# Nanobody mutations against a Chitinimonas barstar-domain protein

The starting design was a 126-residue nanobody seated on a mostly helical face of its target, a barstar (barnase inhibitor) domain-containing protein from Chitinimonas. All structures were computed, as was each mutation's effect on binding; nothing was measured.

Target: MPLIRIEFVNVSQVEDFYEQLEGQLELDYEMGHSLDAVYDVLTDTEGTIELVWHDAGFSRVALGDWFLRVMDVLNIVSTERDDLTVTLD

Starting nanobody: EVQLVESGGGVVQPGGSLRLSCAASGFTISAYAMHWVRQAPGKGPEWVSWINWKGNNGLYADSVKGRFTISRDNSKNTLYLQMNSLRPEDTALYYCARTNPNDSMQFWPILEKAYSSQGTLVTVSS

In silico complex, binder last:
């Protein structure tokens, strides 16, 4: 199974998150820019996903409540698959 | 019926400590991320802390970072907030919250109380 490493760096706007997520996934379609689309793509991706969010505290301040919502989405996915690891630096 | 019951609040002097508990019934918290939220008199709700379902990742508002510690004991279906170095500005009604289970990915107001909770009052006063 493939290993997919996703690293978020300097995420200070919502579009930074989507651009970095899309840029590091090998999708054969355009994903939507919504939290529902994030859930769908992470649930449907085959292989092991190692997700590292660098400077998560900075992103929390910059993104506000939206950051907490995406963390809740990542949490839901991690309860549904054993091969997603989320690290907050 | 889903229920969250907060306890452990009280009156303390500045610099003091309190440990809050949030006991869940009607559901198992081990499947959910959990939040602490507080509301000072006359103000809107303020997010305080978040913890993932395993309890190994936590986040804090800047105003409490380094002083508060969120934790959970999934075997007791309970969420905790250890509050150290308390300040007068920490005075608030504290309550816990979870992701709304009927929303796959719809917006869920994190800053609203979840279910039949009154919260627990923390007063920091000399």
């Amino acid at each position: 199974m493939p290993l997919i490493r996703i690293e978020f760096v300097n995420v200070s706007q919502v579009e930074d998150f989507y651009e970095q997520l899309e840029g590091q996934l090998e999708l054969d379609y355009e994903m939507g820019h919504s939290l529902d689309a994030v859930y769908d793509v992470l649930t449907d991706t085959e292989g092991t996903i190692e997700l590292v969010w660098h400077d998560a505290g900075f992103s929390r301040v910059a993104l506000g409540d939206w950051f907490l919502r995406v963390m809740d989405v990542l949490n839901i996915v991690s309860t549904e698959r054993d091969d997603l690891t989320v690290t907050l630096d | 019926e889903v229920q969250l019951v907060e306890s452990g609040g009280g009156v303390v002097q500045p610099g003091g400590s309190l440990r809050l508990s949030c006991a869940a019934s009607g559901f198992t918290i081990s499947a959910y991320a959990m939040h602490w939220v507080r509301q000072a008199p006359g103000k809107g709700p303020e997010w305080v802390s978040w913890i993932n379902w395993k309890g190994n990742n936590g986040l804090y508002a800047d105003s409490v970072k380094g002083r508060f510690t969120i934790s959970r004991d999934n075997s007791k279906n309970t969420l905790y907030l250890q509050m150290n170095s308390l300040r007068p500005e920490d005075t608030a009604l504290y309550y816990c919250a979870r992701t709304n289970p009927n929303d796959s990915m719809q917006f869920w107001p994190i800053l609203e109380k979840a279910y039949s909770s009154q919260g627990t009052l923390v007063t920091v006063s000399s």

Numbering is sequential along each chain, with no antibody scheme. The binder's His35, Trp50 and Thr99 all hydrogen-bonded to target Asp72, while its Ala33 and Trp53 met target Asn75 a helical turn away. Binder Trp47 and Leu59 covered target Arg60, Phe67, Leu68 and Leu88. In CDR3, Met105 lay against a target patch including Leu35, Val73 and Ile76, and Phe107 rested on target Arg69.

## Trial 1: L59Y and F107L

L59Y with F107L ranked worse than the starting design, which remained the incumbent. Binder Leu59 had touched target Phe67 and Leu88, and Phe107 had touched target Arg69, but the variant could not be placed reliably. Tyrosine may have been too bulky, although either mutation could be responsible.

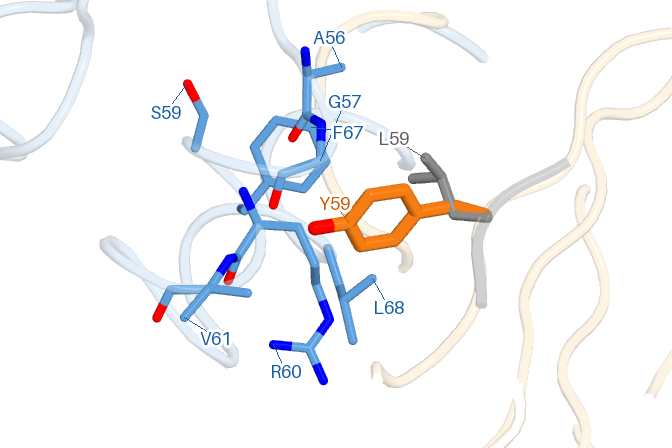
L59Y laid onto the earlier pose near target Arg60, Phe67 and Leu68, with the old side chain gray, the new one orange and target residues blue. Throughout, dashed lines are the polar contacts of just the one model drawn; the text counts only contacts that most of the models share.

## Trial 2: P109A and L111I

The CDR3 pair P109A and L111I came out about level and was not kept. Binder Leu111 had only grazed target Asp65, and neither Pro109 nor the replacements held a lasting contact. Nearby loop contacts shifted without apparent net benefit.

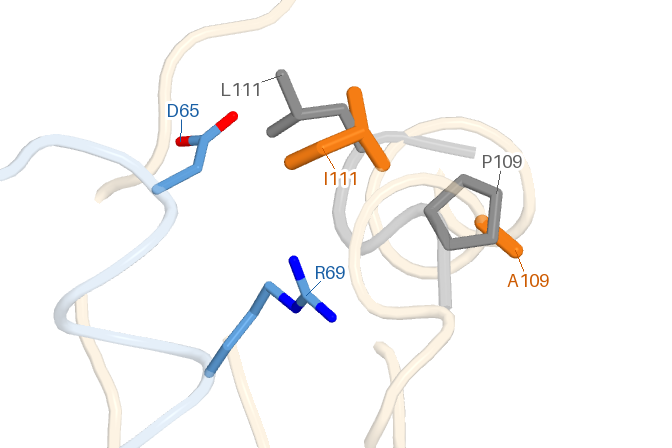
P109A and L111I with target Asp65 and Arg69.

## Trial 3: H35F

H35F underperformed the incumbent in silico. Binder His35, at the end of CDR1, had hydrogen-bonded to target Asp72, and the variant had no dependable pose. Phenylalanine cannot donate that bond, so it probably made a poor neighbour for the carboxylate.

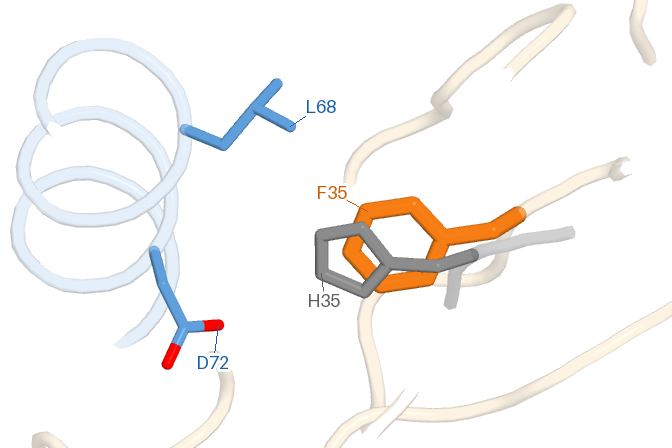
H35F with target Leu68 and Asp72.

## Trial 4: G58T

G58T ranked better and became the incumbent. Neither residue at this CDR2 position steadily touched the target. Elsewhere, binder Asp62 gained a salt bridge to target Arg60, and binder Phe107 left target Arg69. Replacing glycine may have steadied the backbone, but no direct contact explains the gain.

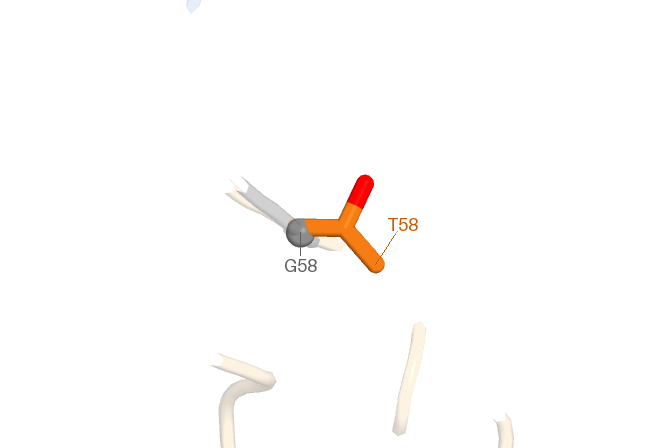
G58T, with no target residue close enough to draw.

## Trial 5: W50S and W53S

Together, W50S and W53S ranked about the same as the incumbent and were dropped. In CDR2, Trp50 had engaged target Met71 and Asp72, and Trp53 had covered target Asn75, Ser78 and Thr79. The variant sat differently, with Ser50 against target Phe58 and Ser53 hydrogen-bonded to target Asp55. The tie therefore says little about what the original pose needed.

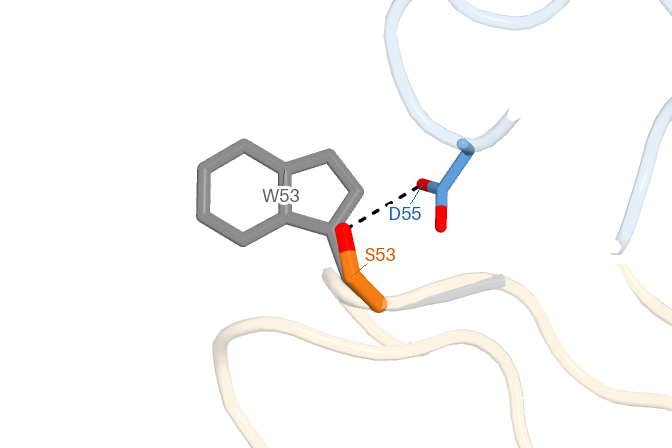
W53S near target Asp55, with the old binder laid onto the new pose.

## Trial 6: W53S

W53S alone left the ranking essentially unchanged, and the incumbent stayed. Binder Ser53 gave up the ring's packing and the bond to target Ser78, but kept the backbone hydrogen bond to target Asn75 and also bonded to it through its hydroxyl. That polar contact may have offset the lost surface.

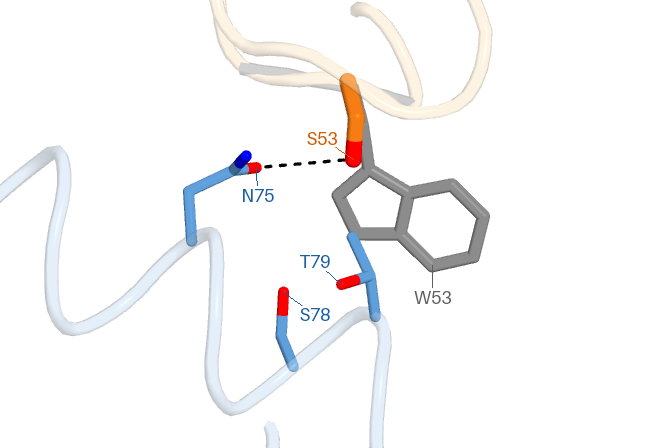
W53S with target Asn75, Ser78 and Thr79.

## Trial 7: T99R and S104A

T99R with S104A came out far ahead in the prediction, and both were carried forward. At the base of CDR3, the incumbent's Thr99 had simply rested against target Asp72. Arg99 formed a salt bridge with it and lay along target Arg69 despite their like charges. Binder position 104 had no stable contact before or after, so the salt bridge is the likelier cause, though this trial did not separate the mutations.

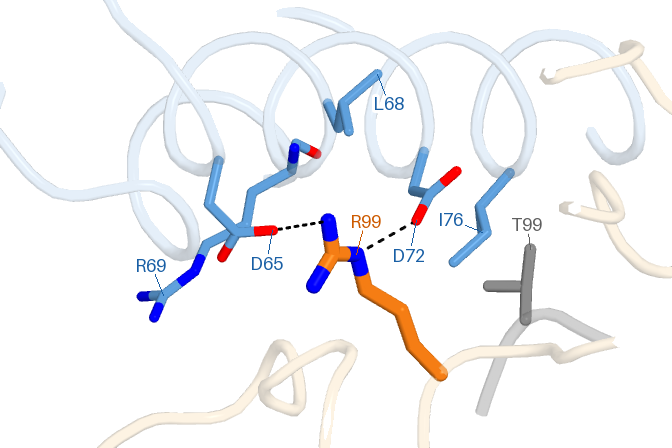
T99R with target Asp65, Arg69 and Asp72.

## Trial 8: H35V and I110T

H35V plus I110T ranked far worse. Binder Val35 lost histidine's hydrogen bond to target Asp72, while position 110 stayed out of steady contact. Binder Arg99 also parted from target Arg69. Given H35F, the missing bond is the main suspect, but I110T may have contributed.

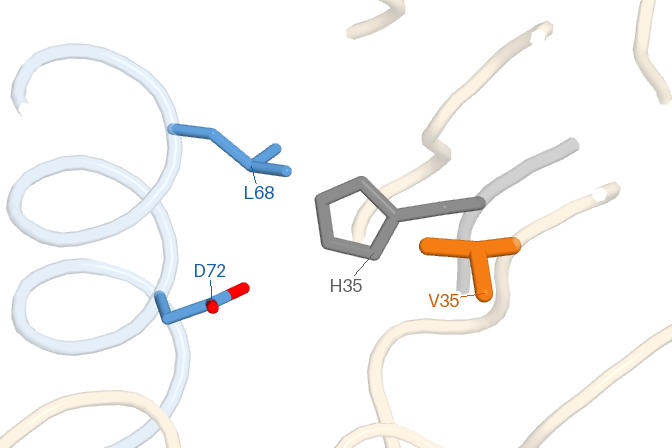
H35V with target Leu68 and Asp72.

## Trial 9: W50S

On its own, W50S fell far behind in the prediction. Binder Trp50 had pressed against target Met71 and hydrogen-bonded to Asp72; with serine, no convincing pose emerged. The earlier double serine variant may have escaped this penalty by settling differently.

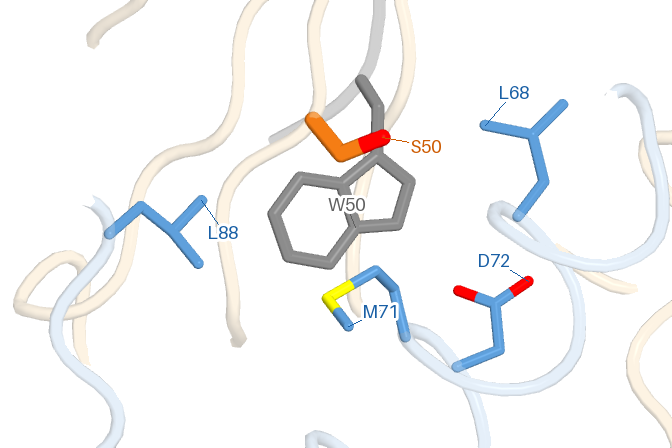
W50S with target Leu68, Met71, Asp72 and Leu88.

## Trial 10: Y32F

Y32F roughly tied with the incumbent and was not retained. Either ring at this CDR1 position merely brushed target Asn75, suggesting that the hydroxyl contributed little.

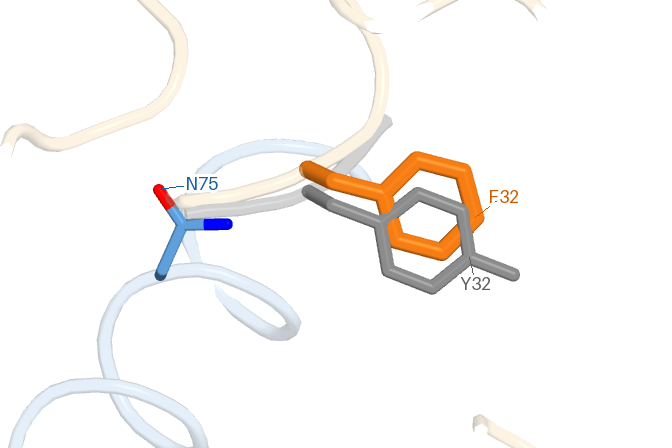
Y32F with target Asn75.

## Trial 11: N52Y and F107L

N52Y combined with F107L underperformed in silico. Where binder Asn52 had skimmed target Asn75, Tyr52 lay against Asn75 and Val86 and hydrogen-bonded to Ser78. Binder Leu107 lost phenylalanine's faint contact with target Asp36, while further contacts appeared at target Asn75 and Leu88. These mostly added contacts do not explain the decline. F107L was also part of the first trial's loss, but was never tested alone.

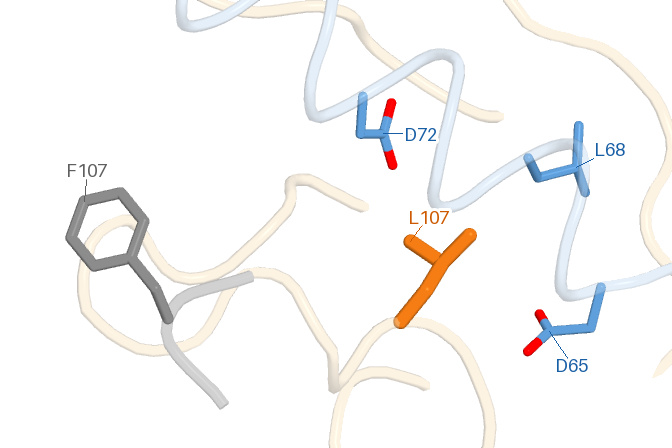
F107L near target Asp65, Leu68 and Asp72, with the old binder laid onto the new pose.

## Trial 12: R99N

With R99N, the design ranked worse. Binder Asn99 still touched target Asp72 but lost the salt bridge and the contact with target Arg69. A short, neutral amide apparently could not replace arginine's reach and charge.

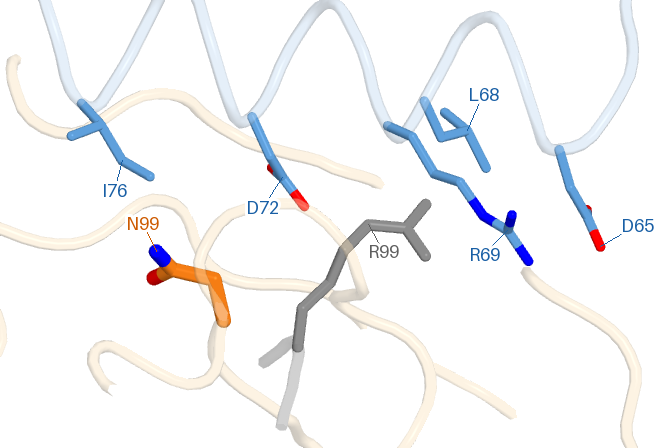
R99N with target Asp65, Arg69 and Asp72.

## Trial 13: A33D

A33D underperformed by a wide margin in silico. Binder Ala33 had sat against target Asn75, and the variant could not be positioned with confidence. Aspartate probably crowded this spot and brought negative charge too near target Asp72.

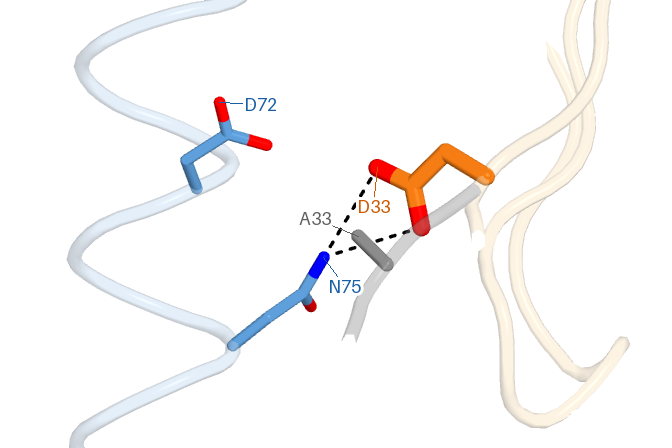
A33D with target Asp72 and Asn75.

## Trial 14: R99K

R99K ranked far worse than the incumbent. Binder Arg99 had paired with target Asp72, whereas lysine gave no trustworthy pose. Since even neutral asparagine cost less, charge alone seems insufficient. Arginine's flat guanidinium group and its hydrogen-bonding geometry may be what suited the site.

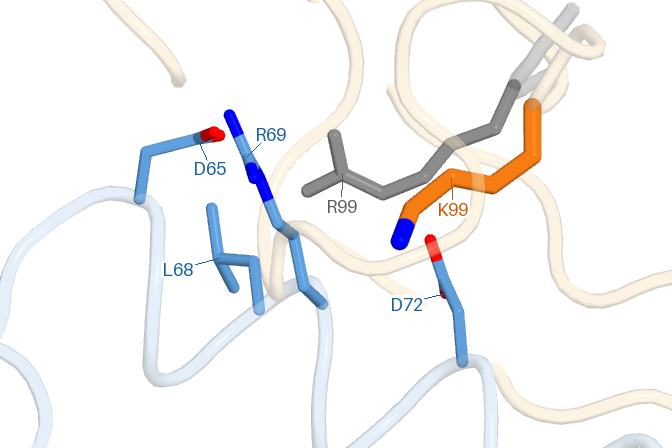
R99K laid onto the earlier pose near target Asp65, Arg69 and Asp72.

## Trial 15: W50Y

The prediction put W50Y behind the incumbent. Binder Tyr50 kept the contact with target Met71 but lost the hydrogen bond to Asp72, and binder Arg99 shifted its packing toward target Ile76. The penalty was smaller than for W50S alone, suggesting that an aromatic ring did part of tryptophan's job.

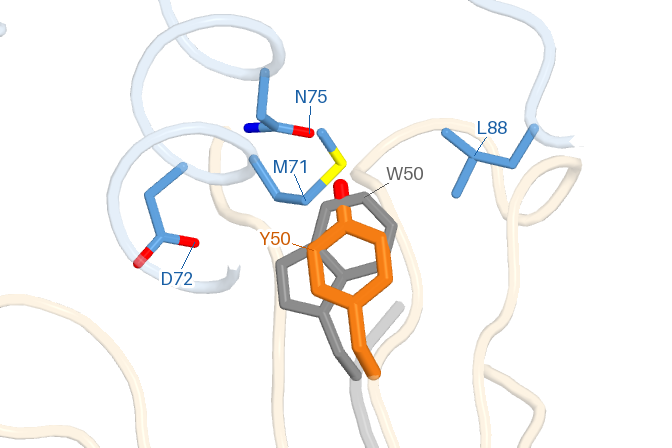
W50Y with target Met71, Asp72, Asn75 and Leu88.

## Trial 16: N52R

N52R came out far behind in the prediction. Binder Asn52 had made only glancing contact with target Asn75, yet the variant found no reliable placement. The contacts give no clear cause, though both arginine and the earlier tyrosine fit the idea of limited room.

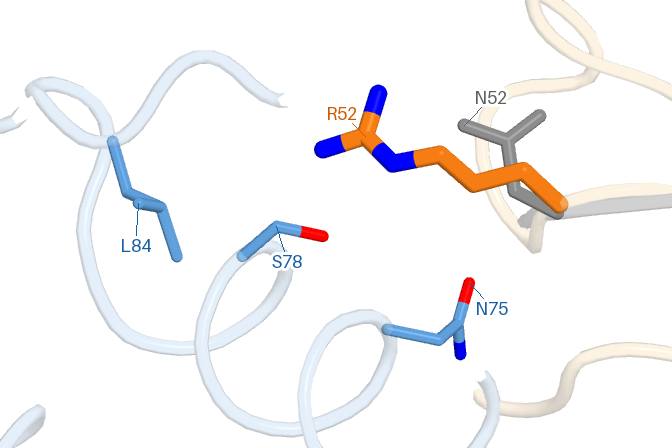
N52R laid onto the earlier pose near target Asn75, Ser78 and Leu84.

## Trial 17: A31L and L59I

A31L with L59I ranked worse. Binder Leu31, like alanine, hardly reached target Asn75 and Thr79. Binder Ile59 kept the contacts with target Phe67 and Leu88 and added Arg60. Its branching may have fitted less well, but the contacts neither explain the loss nor single out a mutation.

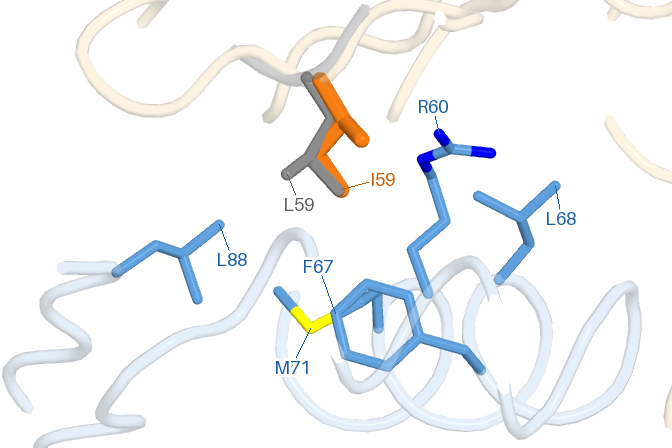
L59I with target Arg60, Phe67 and Leu88.

## Trial 18: A31R and I110E

A31R and I110E together outperformed the incumbent in silico and were kept. Replacing a marginal contact in CDR1, Arg31 made a backbone hydrogen bond to target Asn75 and bonded to both backbone and side chain of target Thr79. In CDR3, where isoleucine had lacked a steady partner, Glu110 formed a salt bridge with target Arg69. That may also have eased repulsion between Arg69 and binder Arg99. Either mutation, or both, could account for the gain.

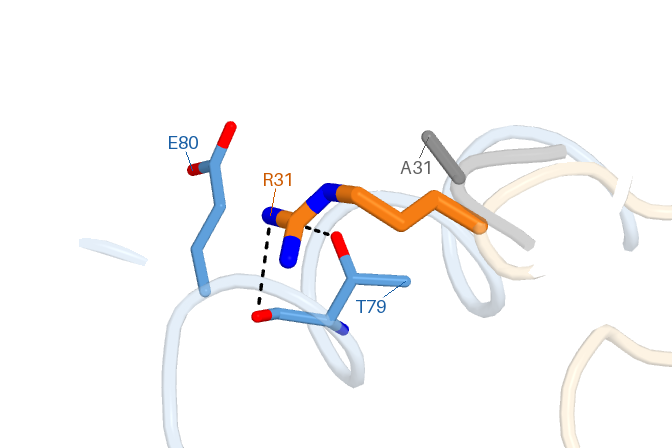
A31R with target Thr79 and Glu80.

## The design with A31R, G58T, T99R, S104A and I110E

The best design overall carried these five mutations, ranked far better than the start and had a confidently predicted interface.

Final nanobody: EVQLVESGGGVVQPGGSLRLSCAASGFTISRYAMHWVRQAPGKGPEWVSWINWKGNNTLYADSVKGRFTISRDNSKNTLYLQMNSLRPEDTALYYCARRNPNDAMQFWPELEKAYSSQGTLVTVSS

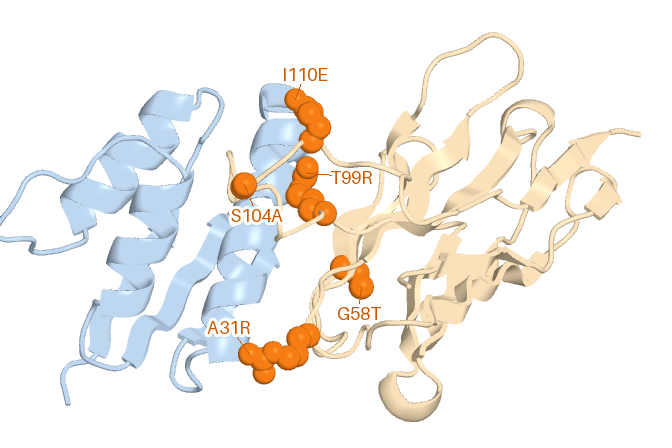
The final complex, with the target pale blue, the binder pale orange and side chains that differ from the start as orange spheres.

## What the predictions favored

The predictions favored a binder organized around target Asp72, with hydrogen bonds from His35 and Trp50 and a salt bridge from Arg99, which in the final model also paired with target Asp65. Hydrophobic side chains surrounded this centre: binder Trp47, Trp50 and Leu59 covered target Phe67, Leu68, Met71 and Leu88. Binder Trp108 lay on target Leu35, Val73 and Ile76, where Met105 had started.

Farther out, the preferred combination was binder Arg31 at target Thr79 and binder Glu110 opposite target Arg69, with threonine over glycine at binder position 58. Binder positions 32, 53, 109 and 111 tolerated the replacements tried.

For predicted binding, the binder mutations to avoid were a nonpolar residue at 35, a smaller one at 50, aspartate at 33, arginine at 52, and asparagine or even lysine at 99. Tyrosine at 52 and replacements of Leu59 or Phe107 also looked unfavorable, though only in paired mutations.